Biochemist: The target is the UPF0102 protein COMX_03425 from Commensalibacter: MKNSNQKLGMFAYHKGLSAENIVANYLIKQQWNILHKRFHNPYGEIDLIAKKENLLLFVEVKARKKMNDALAAISLHQQKRLLKAASYYLEYHYPEIENVRFDLIAIDQLGQIEHFENIILTEN

The starting design is a minibinder of 93 residues: MDLLDDLGDDGIKQLLEDLRIEVSFLREQTLSNEEKLEELRSIARRLARLMKHKGYSDEEIEAVLEKAEKIKTPDDLIAYVSRELDAFERRIR

Computed backbone of the complex, before any changes:
């Protein structure tokens, strides 16, 4: 039962909608509080917003065939959009927070995760 | 100097929905009781900002914040915050 359902579920996981769920569960095991999945505001979308103590984390999730592809995954344009969407969230929800970080988390077809911390330089 | 002054009613409703989503995720997470309580109290304080912007009295706002601090069980605080979010939504229609 478990193996056959997990094999089909793993293909669905890697095909899109579930990548954020896999990454969210990874972060929960690392003791992050998930605040939002697929957060949307006037400036764009953020795949995950998480918080641990006084640190807010904005996460880009990338589903890739191979991990090397993930290292090239976030363009300057995508970084600017992510920064603007995050600034909107911070301005209205956490205007006094001191610690903010932007991470990329890649997941491949086998469900393997690679976590790249602090991928965008911030001035906060 | 309240940043909320720049939002219309639709913007306030969006911020309210953001808070509902955060409560929903907390309900299902395996965080410690202390972590859940801290996050729920943060949600209550952010609701209090919306309440102040929409003209609630200081007494009404203080009552919500004081109750949020007194509740020590995450499930009870989730229920309380959810009721206050619903009440706020009904008042601002």
């Amino acid at each position: 039962m478990k193996n056959s359902n997990q094999k089909l579920g793993m293909f669905a996981y890697h095909k899109g909608l579930s990548a954020e769920n896999i990454v969210a569960n990874y972060l929960i095991k690392q003791q992050w509080n998930i605040l939002h999945k697929r957060f949307h505001n006037p400036y764009g979308e953020i795949d995950l917003i998480a918080k641990k103590e006084n640190l807010l984390l904005f996460v880009e999730v990338k589903a890739r065939k191979k991990m090397n592809d993930a290292l090239a995954a976030i363009s300057l344009h995508q970084q600017k959009r992510l920064l603007k969407a995050a600034s909107y969230y911070l301005e209205y929800h956490y205007p006094e927070i001191e610690n903010v970080r932007f991470d990329l988390i890649a997941i491949d077809q086998l469900g393997q995760i690679e976590h790249f911390e602090n991928i965008i330089l911030t001035e906060n | 100097m309240d940043l909320l002054d720049d939002l219309g009613d639709d913007g306030i409703k969006q911020l309210l929905e953001d808070l509902r989503i955060e409560v929903s995720f907390l309900r299902e997470q395996t965080l410690s009781n202390e972590e859940k309580l801290e996050e729920l109290r943060s949600i209550a304080r952010r609701l209090a900002r919306l309440m102040k912007h929409k003209g609630y009295s200081d007494e009404e706002i203080e009552a919500v914040l004081e109750k949020a601090e007194k509740i020590k069980t995450p499930d009870d605080l989730i229920a309380y915050v959810s009721r206050e979010l619903d009440a706020f939504e009904r008042r601002i229609r």

Where do they meet?

Structural biologist: All structures and outcomes here come from a predictive model, so real binding may differ. The binder's first helix lies across a target strand carrying Leu35 and His36, and a target helix carrying Tyr89, Tyr92 and His93. The binder loop that follows reaches target Asn33 and Ile34, while the second helix meets target Lys51, His93 and Tyr94.

Biochemist: What happens with L7A, E22G, R46L and R49E together in the binder?

Structural biologist: Leu7, in the opening loop, rests on target Tyr92, and first-helix Glu22 hydrogen-bonds to target His36 and Tyr89. On the second helix, Arg46 bonds to target His93 and Tyr94, and Arg49 to the Tyr92 backbone. The mutant ranks worse and has no reliable pose. Losing those bonds may matter, though no single substitution can be blamed.

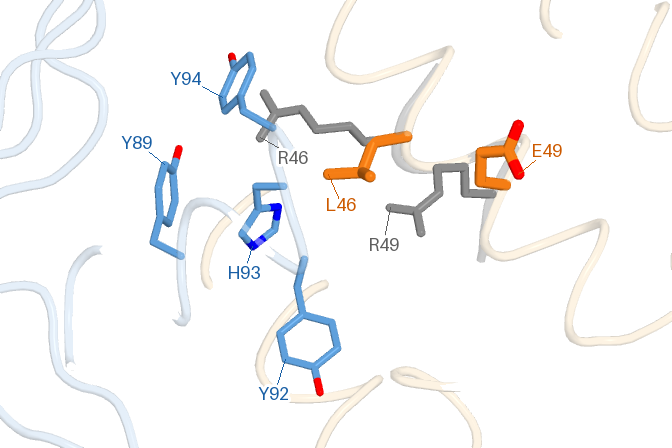
R46L and R49E overlaid on the earlier pose near target Tyr92, His93 and Tyr94, with old side chains gray, new ones orange and target residues blue. Throughout, dashed lines are the polar contacts of just the one model drawn; the description keeps to bonds found in a majority of the models.

Biochemist: And Q14D on the first helix?

Structural biologist: Binder Gln14 has no consistent target contact. Aspartate ranks worse, leaving the placement uncertain. The contacts don't explain this, but aspartate's low helix propensity might.

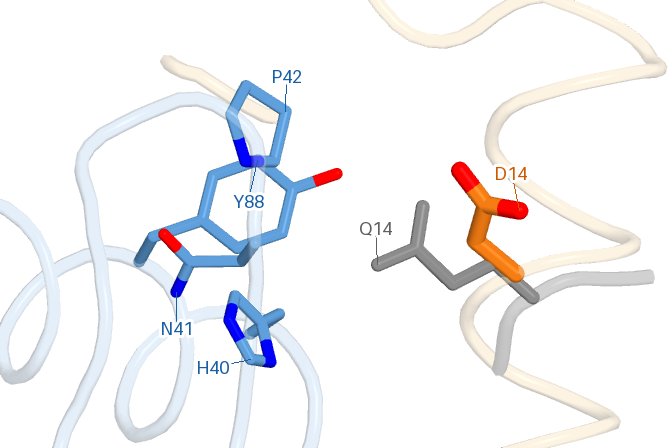
Q14D near target His40, Asn41, Pro42 and Tyr88.

Biochemist: What about L15T, next door?

Structural biologist: Binder Leu15 nestles against target Tyr92 and His93. With threonine the design ranks worse and cannot be placed confidently. A short, polar side chain probably covers those rings poorly.

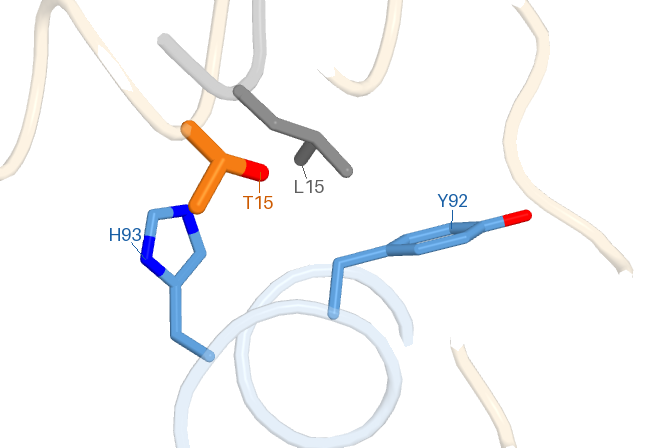
L15T beside target Tyr92 and His93.

Biochemist: Suppose L7M, Q14M, Q29V and R46I come together.

Structural biologist: Alongside Leu7, Gln14 and Arg46, this changes binder loop residue Gln29, which touches target Ile28 and hydrogen-bonds to Asn33 and the Ile34 backbone. The combination ranks worse, with no clear binding mode. Valine and isoleucine side chains cannot hydrogen-bond, which may contribute.

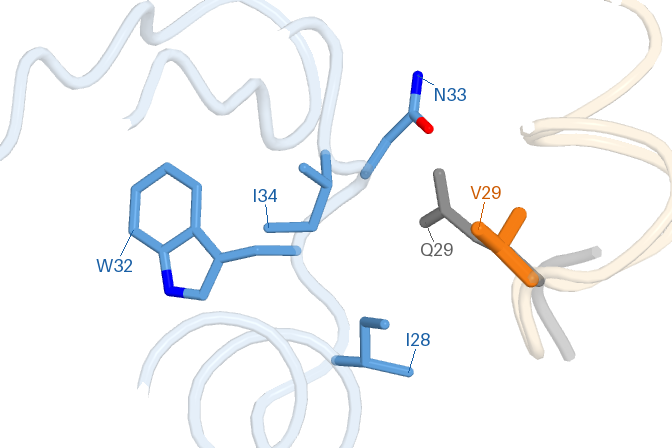
Q29V overlaid on the earlier pose near target Ile28, Asn33 and Ile34.

Biochemist: How does E22M fare?

Structural biologist: Binder Glu22 lies against target Leu35 and His36 while bonding to His36 and Tyr89. Methionine ranks worse, and its pose is unresolved. It offers similar reach without a carboxylate, suggesting that the polar bonds matter.

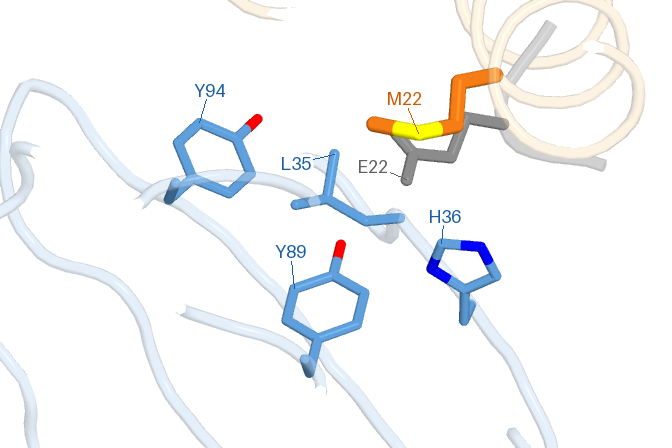
E22M among target Leu35, His36, Tyr89 and Tyr94.

Biochemist: What of L15F, L26F, Q29R and R46Q?

Structural biologist: Leu26, on the binder's first helix, only grazes target Asn33, whereas Leu15, Gln29 and Arg46 make the contacts already described. This mutant ranks worse and yields no dependable complex. Bulkier residues might crowd the interface, but the effects are entangled.

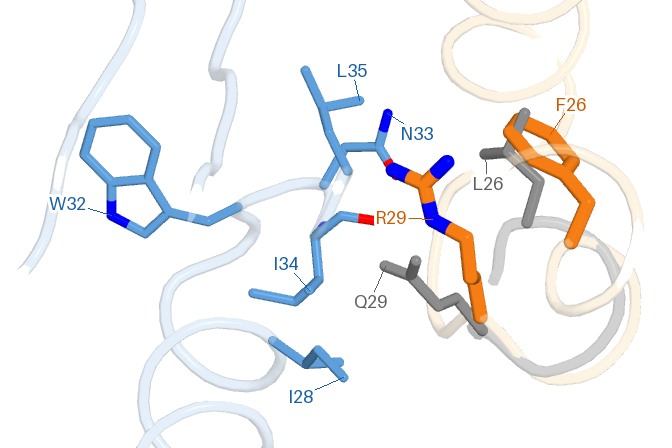
Q29R and L26F overlaid on the earlier pose near target Asn33, Ile34 and Leu35.

Biochemist: And L15F, D18P, Q29M and L31K?

Structural biologist: Besides Leu15 and Gln29, these replace first-helix Asp18, which touches target His36 and hydrogen-bonds to His93, and loop residue Leu31, which leans on target Asn33. The result ranks worse, so the starting design remains the current lead. No trustworthy pose emerges, and proline disrupting the helix is one possible cause.

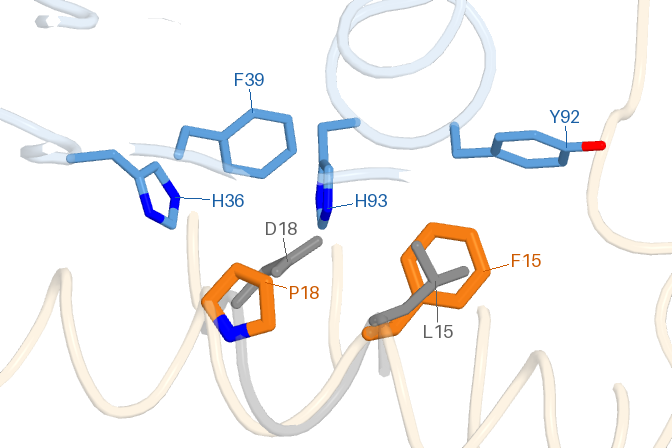
D18P and L15F overlaid on the earlier pose near target His36, Phe39, Tyr92 and His93.

Biochemist: What does F25N do?

Structural biologist: Phe25, on the binder's first helix, covers target Leu35, His36 and Lys37. The mutant ranks far better and becomes the current lead. Asn25 hydrogen-bonds to the backbone of target Leu35. Exposed backbone groups on a strand need polar partners, so a small amide likely suits this spot better than an aromatic ring.

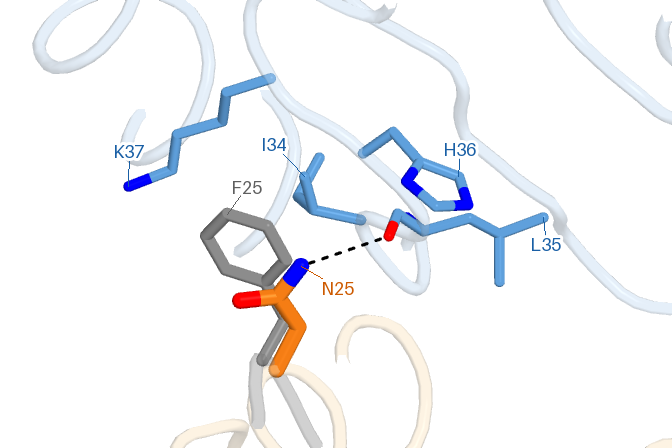
F25N beside target Ile34, Leu35, His36 and Lys37.

Biochemist: With Asn25 in place, what about E38D?

Structural biologist: Glu38, on the binder's second helix, has no regular target partner. The mutant ranks about level and is not kept. Asp38 also stays unengaged, which probably explains the tie, although binder Ser42 gains a hydrogen bond to target Tyr94.

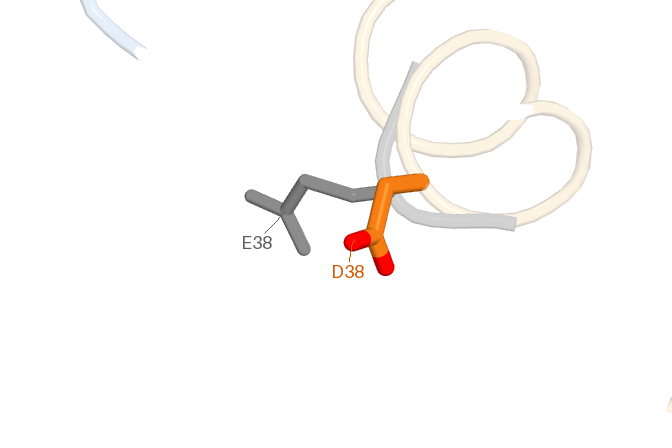
E38D, with no target residue close enough to draw.

Biochemist: And Q29L on its own?

Structural biologist: In the current lead, Gln29 still bonds to target Asn33 and the Ile34 backbone. Leucine ranks far worse, without a convincing pose. This stretch of strand appears to need the amide's hydrogen bonds, which a hydrocarbon cannot supply.

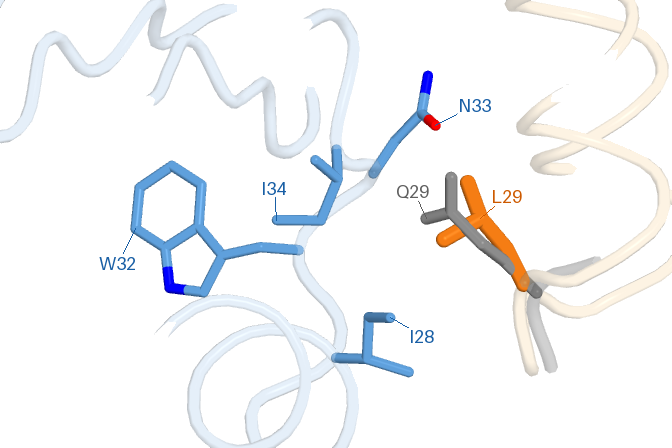
Q29L overlaid on the earlier pose near target Ile28, Asn33 and Ile34.

Biochemist: What follows from E35R?

Structural biologist: Second-helix Glu35 makes no lasting contact with the target. Arginine ranks better and joins Asn25 in the current lead. It hydrogen-bonds to the backbone of target Gln31, plausibly because its long side chain can donate a bond where glutamate cannot.

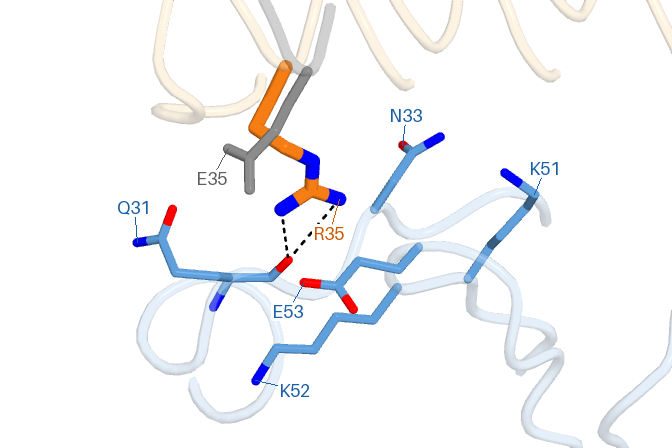
E35R near target Gln31, Asn33, Lys51 and Glu53.

Biochemist: How about D18N?

Structural biologist: Binder Asp18 now touches target His36, Phe39 and His93, bonding to the last. The substitution ranks far worse. Asn18 keeps His36 and Phe39 but loses His93, and binder Arg46 also stops packing against that histidine. Since the shape hardly changes, the negative charge seems important.

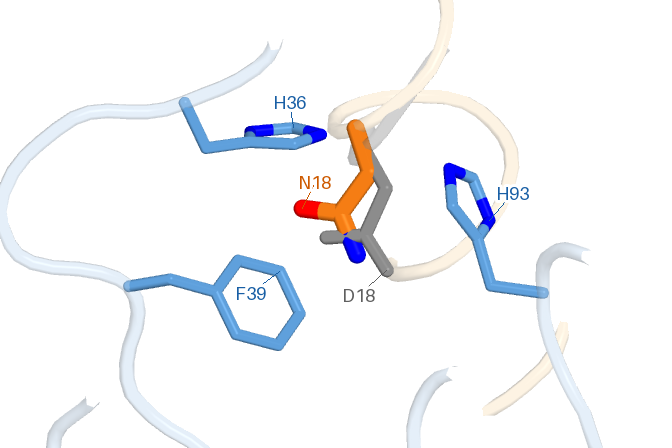
D18N beside target His36, Phe39 and His93.

Biochemist: And E22H?

Structural biologist: Binder Glu22 bridges target His36 and Tyr89. Histidine there ranks far worse, and the binder's position becomes doubtful. As with methionine, the likely problem is the missing carboxylate, for which even a polar ring seems a poor substitute.

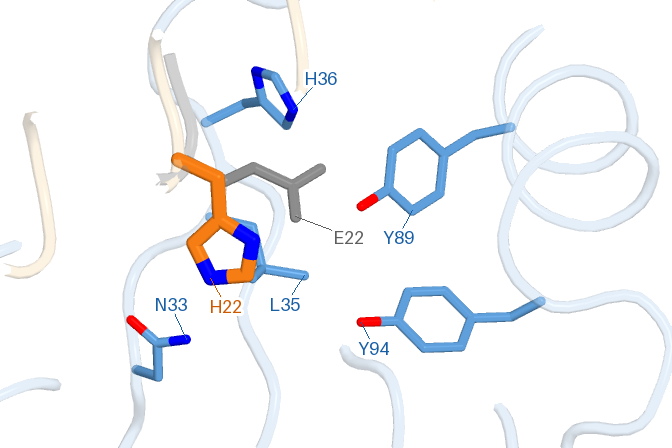
E22H overlaid on the earlier pose near target Leu35, His36 and Tyr89.

Biochemist: What does D18F give?

Structural biologist: Binder Asp18 sits among the rings of target His36, Phe39 and His93. Phenylalanine ranks far worse, with no settled arrangement. Despite the aromatic surroundings, this position apparently favors a small, charged hydrogen-bond acceptor.

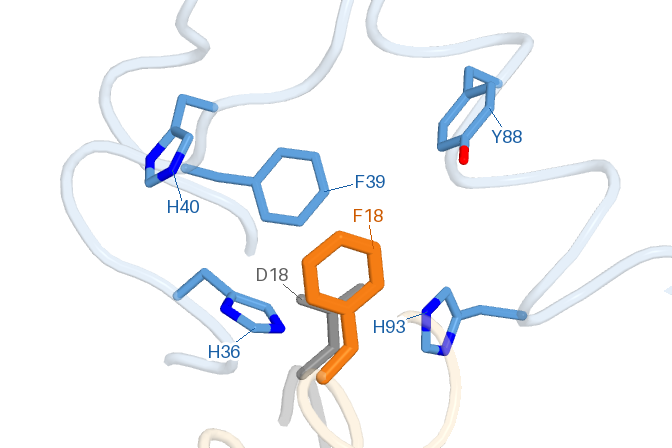
D18F among target His36, Phe39, Tyr88 and His93.

Biochemist: And R46D?

Structural biologist: Binder Arg46 lies along target His93 and Tyr94 and bonds to both. Reversing its charge ranks far worse and leaves no credible pose. Aspartate probably lacks the reach and the donor groups, and it may repel the binder's own interface acids.

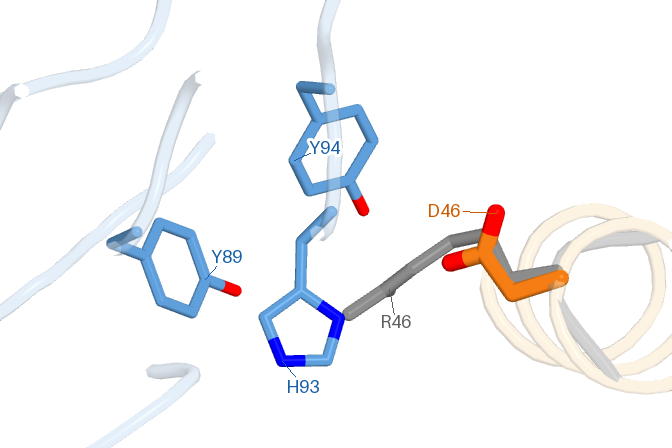
R46D overlaid on the earlier pose near target Tyr89, His93 and Tyr94.

Biochemist: Take D18E, L26V, L31S and R46A together.

Structural biologist: Binder Asp18 and Arg46 both hold target His93, Leu26 skims target Asn33, and Leu31 now touches target Gln31 and Asn33. The set ranks far worse, and its docking is uncertain. Changing both partners that bond to His93 could be responsible, but glutamate at 18 cannot be judged separately.

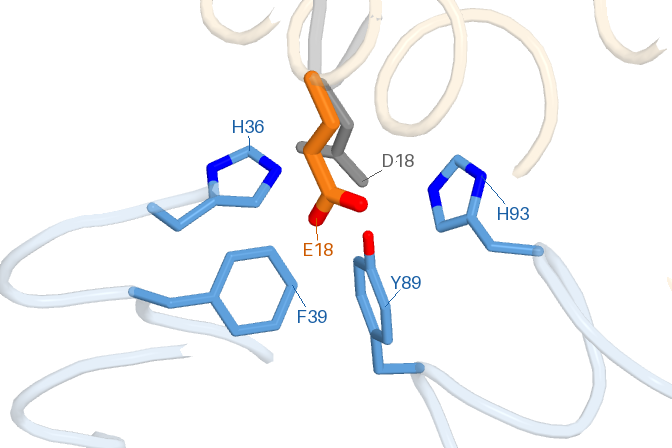
D18E overlaid on the earlier pose near target His36, Phe39 and His93.

Biochemist: What about L26Y alone?

Structural biologist: Binder Leu26 makes only glancing contact with target Asn33. Tyrosine ranks far worse. It packs against target Asn33 and Leu35, and binder Arg35 gains a bond to Asn33. However, binder Gln29 loses its own bond to Asn33, and Leu31 leaves target Gln31. The ring may displace contacts more useful than those it adds.

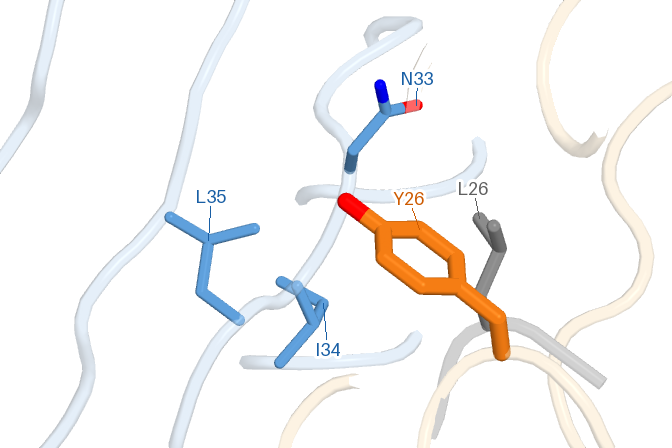
L26Y beside target Asn33, Ile34 and Leu35.

Biochemist: And L3A, L4F, T30D and S42D?

Structural biologist: In the binder's opening loop, Leu3 rests on target Glu91 and Tyr92, while Leu4 brushes Tyr92. Loop residue Thr30 scarcely reaches target Ile28, and second-helix Ser42 grazes target Tyr94. This mutant ranks better and becomes the current lead. Ala3 keeps only Tyr92, Phe4 packs against that ring, and Asp30 remains marginal. Asp42 touches and hydrogen-bonds to Tyr94. Closer engagement of either tyrosine could explain the gain, but no substitution is isolated.

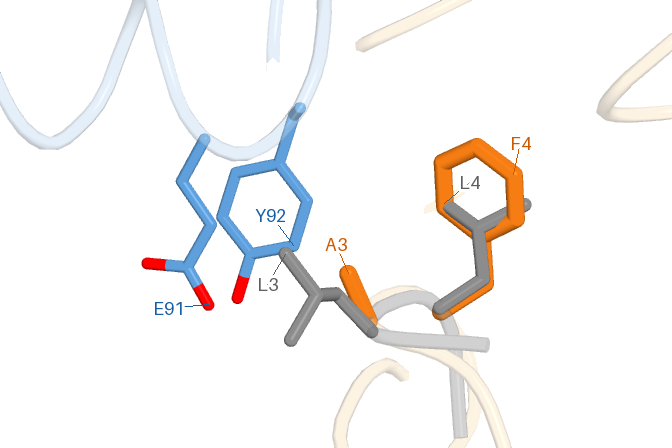
L3A and L4F beside target Glu91 and Tyr92.

Biochemist: Which design comes out best overall?

Structural biologist: That one, carrying L3A, L4F, F25N, T30D, E35R and S42D. It ranks far better than the start, and its interface is predicted with confidence: MDAFDDLGDDGIKQLLEDLRIEVSNLREQDLSNERKLEELRDIARRLARLMKHKGYSDEEIEAVLEKAEKIKTPDDLIAYVSRELDAFERRIR

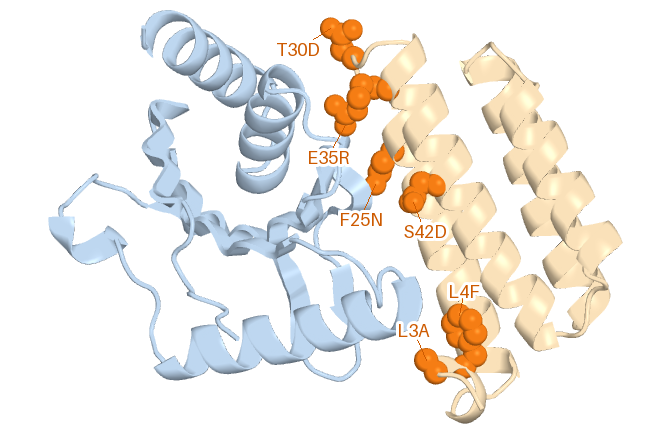
The final complex, with the target pale blue, the binder pale orange and side chains that differ from the start as orange spheres.

Biochemist: So what does this target want from a binder?

Structural biologist: The predictions favor a precisely matched polar center. Binder Asp18 and Glu22 offer carboxylates to target His93, His36 and Tyr89, while the long, positive Arg46 reaches Tyr89, His93 and Tyr94. Along the target strand they favor amides that bond to backbone: binder Asn25 to Leu35 and Gln29 to Ile34. Binder Arg35 extends that pattern to target Gln31.

Hydrophobic packing belongs around target Tyr92 and His93, where binder Phe4, Leu7, Leu15 and Leu19 gather. Binder Asp42 pairs with target Tyr94, and Glu39 forms a salt bridge with target Lys51. Among these supporting positions, only 15 has evidence from a single substitution.

The predictions argue against removing the acids at binder positions 18 and 22, reversing the charge at 46, or placing hydrophobic residues at 25 and 29. They also disfavor aspartate at 14, threonine at 15 and a bulky tyrosine at 26, where added packing comes at the expense of an existing hydrogen bond.